# Changing an antibody against ferrous iron transport protein A

The target is ferrous iron transport protein A from Clostridia: MYDLWGVGVGLSARIKTHDNSPENAAMRRRLMDIGFTEGAEIECVLAAPGGGIKAYLVRGSVIALREGDARLIKTGEAYAK

The starting binder is an antibody Fv: VH: EVQLVESGGGLVQPKGSLKLSCAASGFTFSNYEMNWVRQAPGKGLEWVARIMNELLDYVTYYADSVKDRFTISRDDSQSMLYLQMNNLKTEDTAMYYCVRGILDYWGQGTSVTVSS VL: DIQMTQSPASLSASVGETVTITCRASGNINNVLAWFQQKQGKSPQLLVYNARRLADGVPSRFSGSGSGTQYSLKINSLQPEDFGSYYCQHQTISSSTFGGGTKLEIK

Folding the sequences together gives this model.
Amino acid sequence: MYDLWGVGVGLSARIKTHDNSPENAAMRRRLMDIGFTEGAEIECVLAAPGGGIKAYLVRGSVIALREGDARLIKTGEAYAK
Amino acid sequence: EVQLVESGGGLVQPKGSLKLSCAASGFTFSNYEMNWVRQAPGKGLEWVARIMNELLDYVTYYADSVKDRFTISRDDSQSMLYLQMNNLKTEDTAMYYCVRGILDYWGQGTSVTVSS
Amino acid sequence: DIQMTQSPASLSASVGETVTITCRASGNINNVLAWFQQKQGKSPQLLVYNARRLADGVPSRFSGSGSGTQYSLKINSLQPEDFGSYYCQHQTISSSTFGGGTKLEIK
């Protein structure tokens, strides 16, 4: 099982599921409200030079996530469009 | 319908201060990073500042031209964005726009004139 | 920081013509590039994001293209409502940069 953090800049992946841990329920809901939903295709468009943050194209918007939050989003294998 | 309404512009002397506000409606304000962009009369667009949402701990970023003079802030409970502008210079004269996210929705702007 | 060089600065064209506006980045921006239209006295409006995706409601006569450091906005069959200023824009997590703009005028 892959996660969104593992998607390199310029690559895409489809969301399969989210981390189901109870302590992450509020963050999971916020991520889904933003558009990180099952079946969505997400492209990584930027990575911060210092690490720890990547930006993703989701529903026409570019949304930055910290590594820990991006790892909550489970995906298929990354691919080039 | 997404709406962004700026207010607080006006005439101010150099070295003065002014606080701009932007009232947001029609979307979940707390999910979006927010920006201020300005346009001097007859000139192009210049990004001024950005504030991230709670996921990024409300981190702020500034253009070099305004760093240490301007402070961007937000109040998610009121769906408000702010720009505190201190030590104003004539070069800060511009229309100031409140802008959502990847700049997909823009307010109508509020005019700031810095003049003796 | 990435600098954006937009050309031409001004352009005259007739209704029905096809025009192309270009934007060059000082380094690879990986298609993180948008195009905006600003009509006289109005706020800018998003036309294209991620280099080639049209924003909602934008006519298909607009198209974006390019990769790496070179990007273009093409307007086919110009209409009277298309005259105004156009800006390209790139952003990072910590900054945003606009091109210098192109004023598109009626010939």

The site combines a helix bearing Met27, Arg30 and Ile34 with largely hydrophobic strands that include Val45, Ile53, Leu57 and the stretch from Ser61 to Arg66. At the start, VH covers the helix and that stretch, while VL lies over Val45, Ala48 and Leu57, and both reach Ile53.

Binder residues are marked VH or VL and numbered sequentially along each chain; unmarked residues belong to the target. All structures and outcomes here are computed, not measured.

## Trial 1: VH Gly101Ser

VH Gly101, in CDR-H3, has no steady target contact. What happens when it gains a small polar side chain?

Result: The change is predicted to be very damaging, with no reliable binding pose. No lost contact explains this.

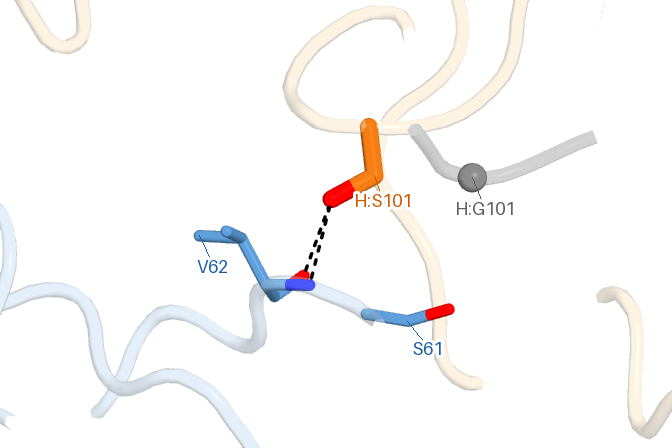
VH Gly101Ser near Ser61 and Val62, with the old side chain gray, the new one orange and target residues blue. Only one of the repeated predictions is pictured each time, with dashes for its possible hydrogen bonds; a bond that most other predictions lack is treated as absent in the text.

## Trial 2: VH Glu33Asp

VH Glu33, in CDR-H1, only grazes Val62. How does a shorter acid fare?

Result: Predicted binding is greatly improved, and this becomes the best design so far. The aspartate just brushes Ala64, but contacts shift elsewhere. VH Tyr32 now packs against and hydrogen-bonds to Ser61, and VL Gln91 meets Leu46, while some packing on Val45, Gly60 and Ser61 by other residues is lost. A shorter acid may let the antibody settle better against these hydrophobic strands.

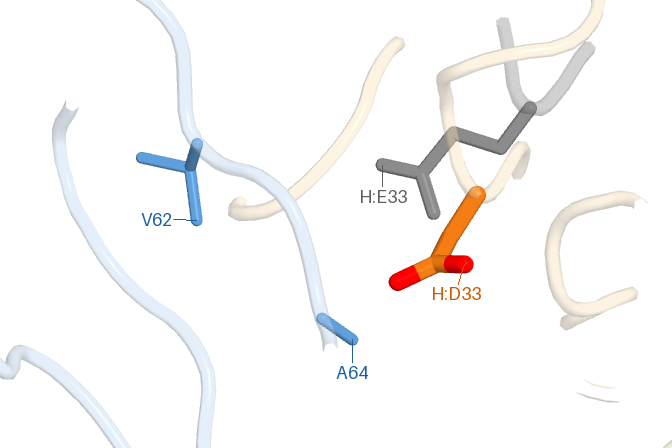
VH Glu33Asp with Val62 and Ala64.

## Trial 3: VL Ser94Arg

VL Ser94, in CDR-L3, lightly touches Pro49. What does a long, positive side chain do here?

Result: The variant is expected to be a much weaker binder, and its placement is uncertain. Arginine may be too bulky beside this target loop.

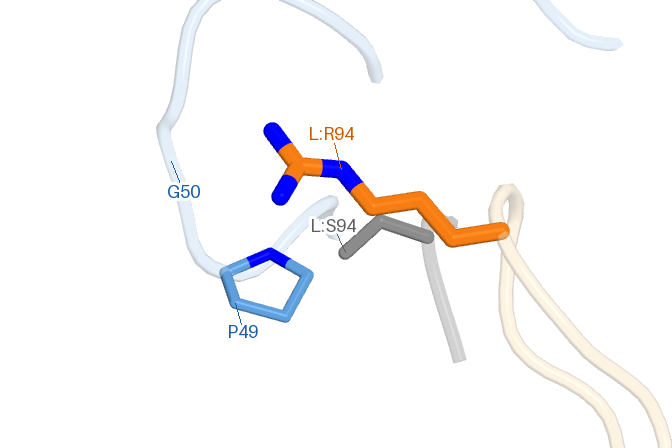
VL Ser94Arg with Pro49 and Gly50.

## Trial 4: VL Thr92Ser

VL Thr92 rests against Pro49. Serine keeps the hydroxyl and drops the methyl group, so does that methyl matter?

Result: Predicted binding is sharply reduced, and no dependable pose emerges. Threonine's branched shape may fit the proline ring or steady CDR-L3.

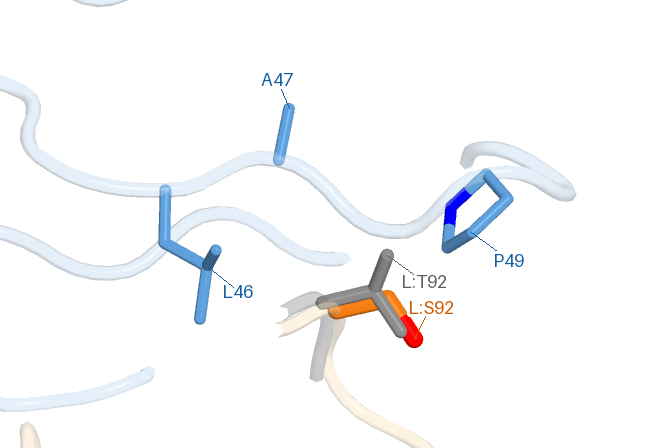
VL Thr92Ser with Leu46, Ala47 and Pro49.

## Trial 5: VH Asn31Arg/Tyr32Thr/Asp57Tyr

VH Asn31 lies against Ile34, VH Tyr32 contacts Ser61 and Ile63, and VH Asp57 forms a salt bridge with Arg66. What follows from replacing all three?

Result: The combination is predicted to be highly damaging and has no convincing pose. Losing the acid facing Arg66 could contribute, but the changes cannot be separated.

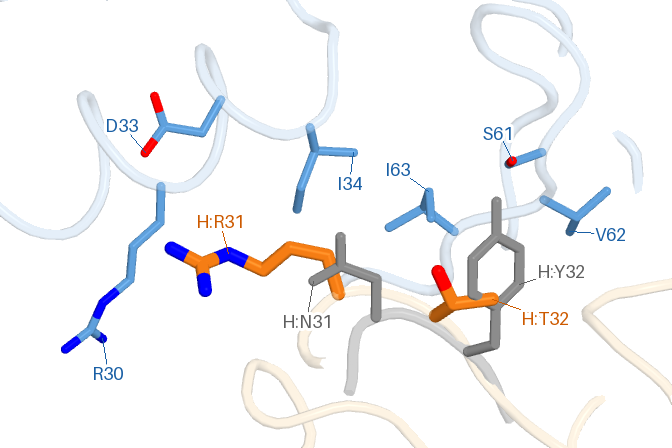
VH Asn31Arg/Tyr32Thr with Arg30, Asp33, Ile34 and Ser61 to Ile63.

## Trial 6: VH Leu56His/VL Tyr49Trp/VL Thr92Arg

VH Leu56 nestles among Ile53, Ala64, Leu65 and Arg66, and its backbone hydrogen-bonds to Arg66. VL Tyr49 skims Glu43, Val45 and Leu57, while VL Thr92 meets Pro49. How do larger residues fare at these positions?

Result: This design is predicted to bind far more weakly and cannot be placed with confidence. Polar histidine may suit the leucine's greasy niche poorly, though either VL change could also be responsible.

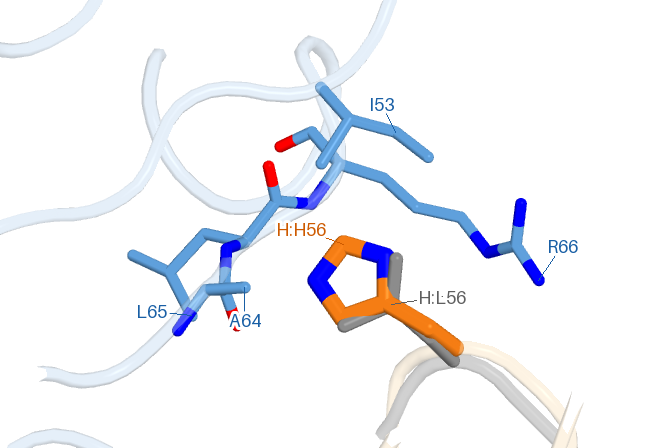
VH Leu56His, laid onto the earlier design's pose, with Ile53 and Ala64 to Arg66.

## Trial 7: VH Leu55Phe/VH Asp57Gln/VL Ile93Tyr

VH Leu55 leans on Met27 and Arg30, VH Asp57 pairs with Arg66, and VL Ile93 covers Leu46, Ala47, Ala48 and Ile53. What do two aromatic rings and a neutral amide bring?

Result: Predicted binding is heavily reduced, with no trustworthy pose. Crowding and the missing negative charge are both plausible causes.

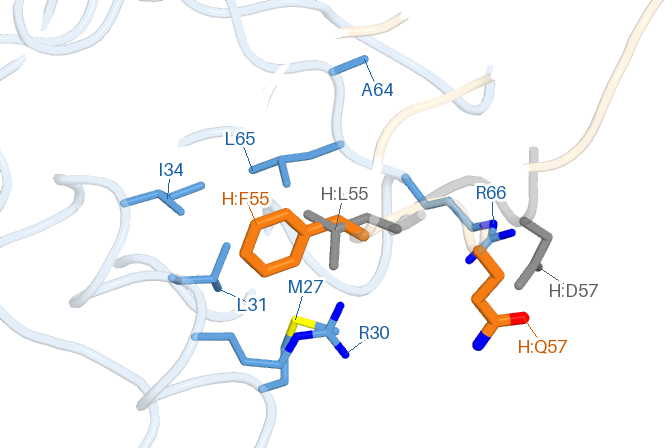
VH Leu55Phe/Asp57Gln with Met27, Arg30, Leu31, Ile34 and Ala64 to Arg66.

## Trial 8: VH Leu55Asp

VH Leu55 sits against Met27 and Arg30. Can an acid take its place near that arginine?

Result: A much weaker binder is expected, and the pose is unresolved. The position probably needs nonpolar contact with methionine and the arginine's carbon stem more than it needs charge.

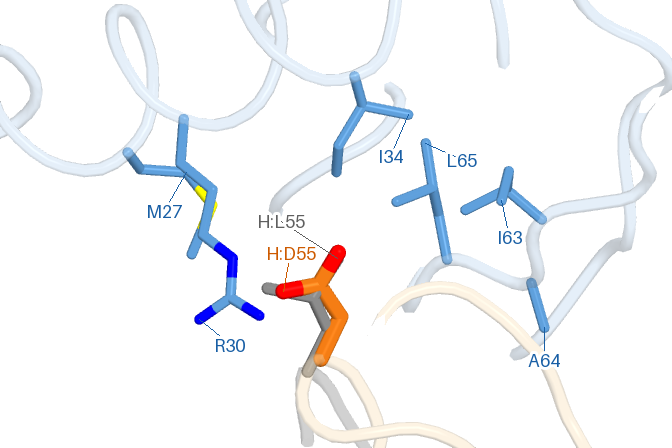
VH Leu55Asp, laid onto the earlier design's pose, with Met27, Arg30, Ile34 and Ile63 to Leu65.

## Trial 9: VL Ile93Phe

VL Ile93 lies across Leu46, Ala47, Ala48 and Ile53. How does a larger hydrophobic group compare?

Result: The change is predicted to be strongly damaging. Phenylalanine keeps those neighbors and adds Lys54, Ala55 and Ala64, but VH Glu54 loses its packing against Arg30. The ring may nudge the antibody out of position, a reminder that more contact need not mean a better fit.

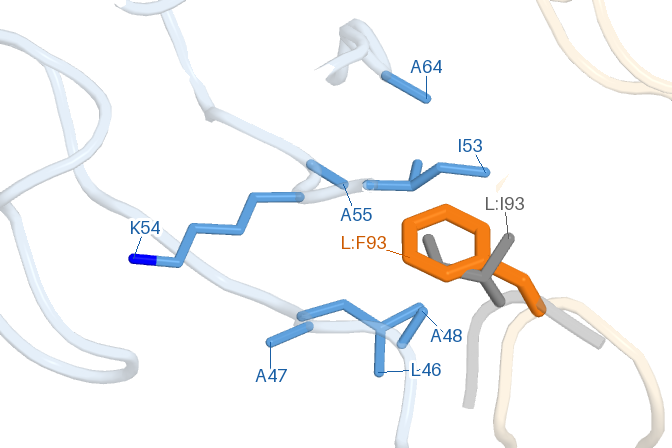
VL Ile93Phe with Leu46 to Ala48, Ile53 to Ala55, and Ala64.

## Trial 10: VH Tyr32Val/VH Gly101Ser/VL Val32Thr

VH Tyr32 hydrogen-bonds to Ser61 and packs against it and Ile63. VH Gly101 has no steady partner, and VL Val32 brushes Val9, Val45 and Leu46. What happens when these change together?

Result: The design is predicted to bind much more tightly and becomes the best design so far, carrying all three changes forward. The new contacts are light: VH Val32 with Ser61 to Ile63, VH Ser101 with Val62, and VL Thr32 with Val9 and Val45. Meanwhile, VH Arg100 gains a hydrogen bond to the Gly60 backbone.

Removing the tyrosine may give CDR-H3 room to adjust, but no single change can be credited. VH Gly101Ser was predicted to be very damaging in trial 1, so its effect appears to depend on its surroundings.

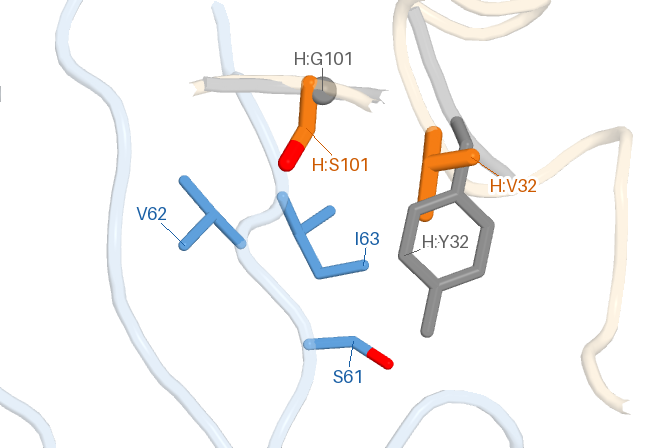
VH Tyr32Val/Gly101Ser with Ser61, Val62 and Ile63.

## Trial 11: VH Met52His/VH Leu56Arg/VL Arg53Asp

VH Met52 grazes Ala64, and VH Leu56 fills its niche by Ile53. VL Arg53 forms a salt bridge with Glu43 and rests against Lys81. How does this redistribution of charge fare?

Result: Predicted binding is greatly reduced, and no reliable pose is found. The changes would put a positive charge near Arg66 and a negative one near Glu43, and either repulsion might contribute.

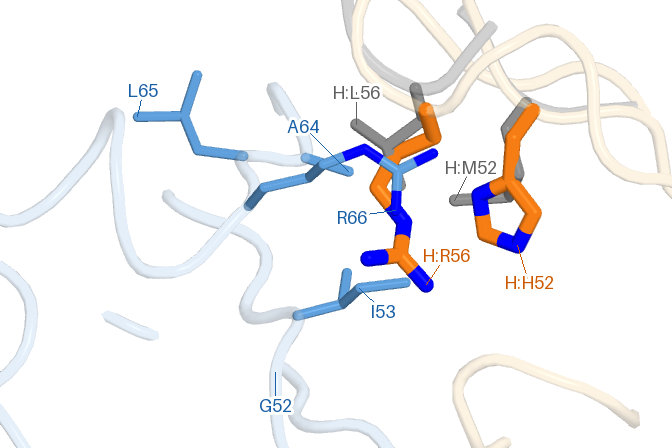
VH Leu56Arg/Met52His, laid onto the earlier design's pose, with Gly52, Ile53 and Ala64 to Arg66.

## Trial 12: VH Arg100Gly

VH Arg100 hydrogen-bonds to the Gly60 backbone. What happens without its side chain?

Result: The variant is predicted to bind far more weakly. Glycine makes no steady contact. Also lost are the hydrogen bond from VH Asn53 to the Ala64 backbone and the packing of VH Ile102 on Val62 and VL Ile93 on Ala47. The arginine seems to help hold the wider interface in place.

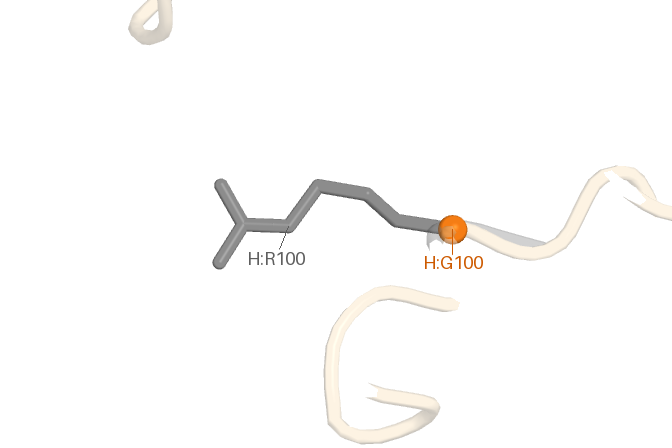
VH Arg100Gly, with the old binder laid onto the new pose and no target residue close enough to draw.

## Trial 13: VH Leu55Phe/VH Arg100Ser/VL Tyr49Glu

VH Leu55 contacts Met27 and Arg30, VH Arg100 bonds to Gly60, and VL Tyr49 skims Glu43, Val45 and Leu57. What is the net effect of a ring, a hydroxyl and an acid?

Result: Together they are predicted to be severely damaging. Phenylalanine extends to Ile34, Ile63 and Leu65, but neither VH Ser100 nor VL Glu49 holds a contact, and VL Asn50 loses its hydrogen bond to Glu43. Removing the arginine is a likely contributor, given trial 12.

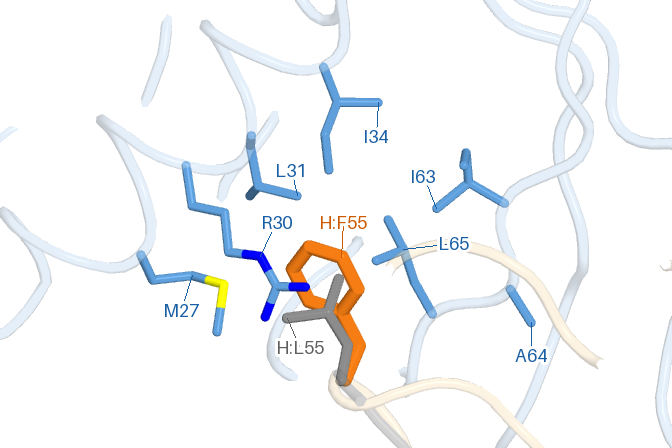
VH Leu55Phe with Met27, Arg30, Leu31, Ile34 and Ile63 to Leu65.

## Trial 14: VH Val59Glu

VH Val59, in CDR-H2, makes only glancing contact with Arg66. What does an acid do here?

Result: Predicted binding is essentially unchanged, so the change is not kept. Glutamate forms a salt bridge with Arg66, and VL Tyr49 gains a hydrogen bond to Glu43. Since VH Asp57 already pairs with Arg66, another acid may add little.

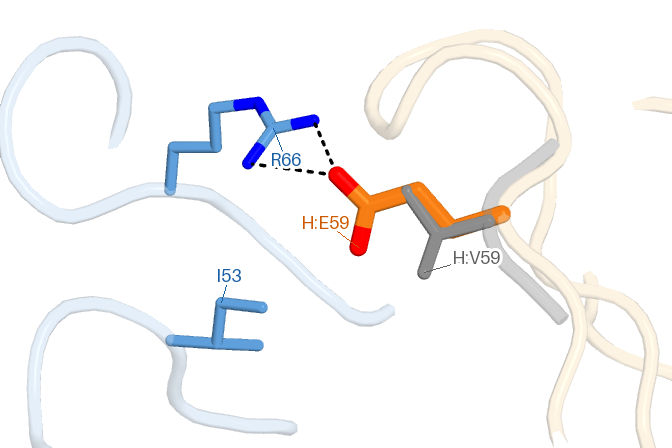
VH Val59Glu with Ile53 and Arg66.

## Trial 15: VH Asn53Leu

VH Asn53 hydrogen-bonds to the Ala64 backbone. How does a similarly sized nonpolar residue compare?

Result: A weaker binder is expected. Leucine packs against Ala64, and VH Ser101 gains a hydrogen bond to the Val62 backbone. These apparently do not make up for leaving the Ala64 backbone without its polar partner.

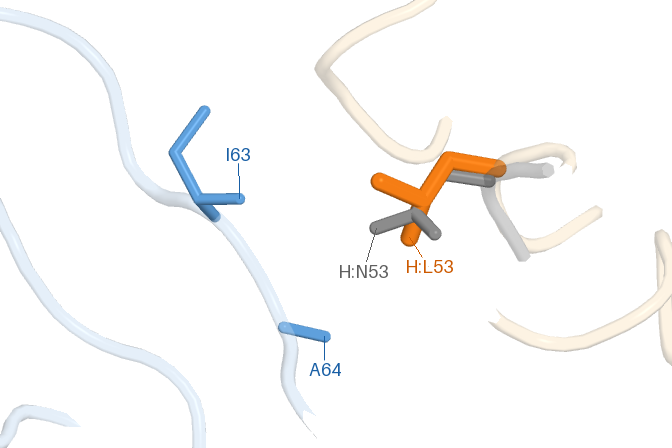
VH Asn53Leu with Ile63 and Ala64.

## Trial 16: VH Asp57Glu

VH Asp57 forms a salt bridge with Arg66. Does the length of the acid matter?

Result: The change is predicted to be tolerated, with no clear gain, and aspartate stays. Glutamate preserves the bridge, and VL Tyr49 picks up a hydrogen bond to Glu43. Arginine's flexibility probably accommodates either length.

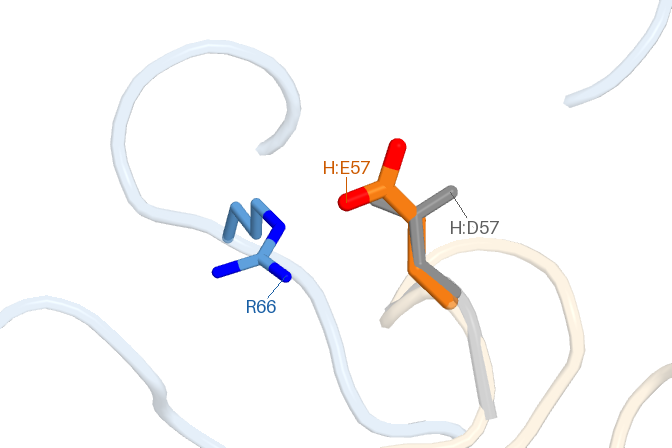
VH Asp57Glu with Arg66.

## Trial 17: VH Leu55Gly

VH Leu55 presses against Met27 and Arg30. What follows from removing its side chain?

Result: Predicted binding is much reduced. The glycine backbone hydrogen-bonds to Arg66, and VH Ser101 bonds to the Val62 backbone. However, the leucine's packing disappears, along with the salt bridge between VH Glu54 and Arg30. As with aspartate here, losing hydrophobic contact with the helix is the likely cost.

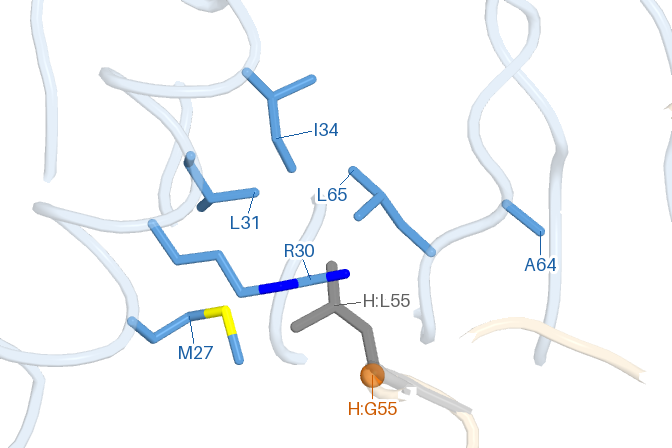
VH Leu55Gly with Met27, Arg30, Leu31, Ile34, Ala64 and Leu65.

## Trial 18: VH Asn31Arg/Asn53Gln/Arg100Gln

VH Asn31 rests on Ile34, while VH Asn53 and VH Arg100 hydrogen-bond to the backbone at Ala64 and Gly60, respectively. How do other polar residues fare in these roles?

Result: This design is predicted to bind much more weakly. VH Arg31 keeps the Ile34 contact and bonds to the Asp33 backbone, and VH Gln53 retains the Ala64 bond. VH Gln100 has no steady partner, which again suggests the lost arginine matters, though it is not isolated here.

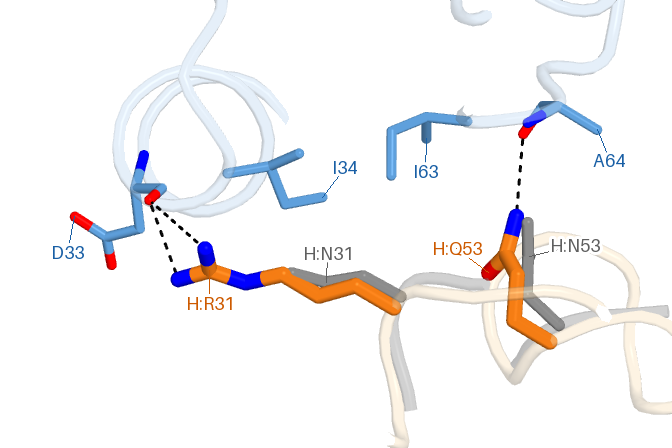
VH Asn31Arg/Asn53Gln with Asp33, Ile34, Ile63 and Ala64.

## The best design

The best design overall comes from trial 10 and carries VH Tyr32Val/VH Glu33Asp/VH Gly101Ser/VL Val32Thr. It has a confidently modelled interface and is predicted to bind far more tightly than the start.

Its sequence is: VH: EVQLVESGGGLVQPKGSLKLSCAASGFTFSNVDMNWVRQAPGKGLEWVARIMNELLDYVTYYADSVKDRFTISRDDSQSMLYLQMNNLKTEDTAMYYCVRSILDYWGQGTSVTVSS VL: DIQMTQSPASLSASVGETVTITCRASGNINNTLAWFQQKQGKSPQLLVYNARRLADGVPSRFSGSGSGTQYSLKINSLQPEDFGSYYCQHQTISSSTFGGGTKLEIK

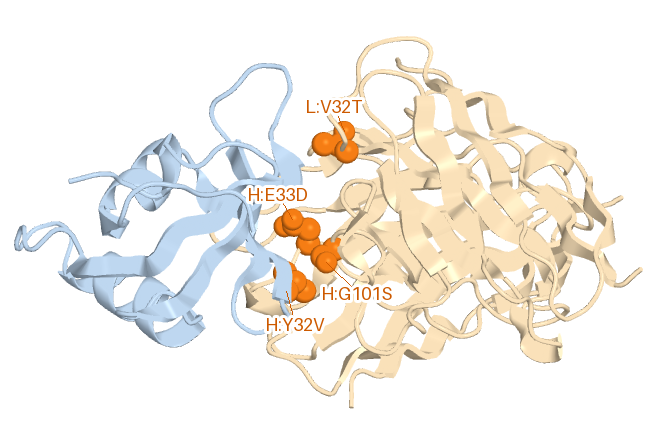
The final complex, with the target pale blue, the binder pale orange and side chains that differ from the start as orange spheres.

## What this target wants

The predictions favor medium-sized aliphatic side chains at the hydrophobic contacts: VH Leu55 against Met27 and Arg30, VH Leu56 between Ile53 and Ala64 to Arg66, and VL Ile93 across Leu46 to Ala48. VH Ile102 adds packing on Leu46 and Val62, and Pro49 prefers threonine to serine at VL 92.

Polar partners surround this core. The models favor VH Arg100 and VH Asn53 for the target backbone at Gly60 and Ala64. VH Glu54 pairs with Arg30, either acid at VH 57 pairs with Arg66, and VL Asn50 and VL Arg53 meet Glu43.

The predicted gains come from residues that touch the target only lightly: a shorter acid at VH 33, then VH Val32, VH Ser101 and VL Thr32 as a set. The predictions argue against phenylalanine at VL 93, arginine at VL 94, an acid or glycine at VH 55, and giving up either backbone hydrogen bond from VH Arg100 or VH Asn53.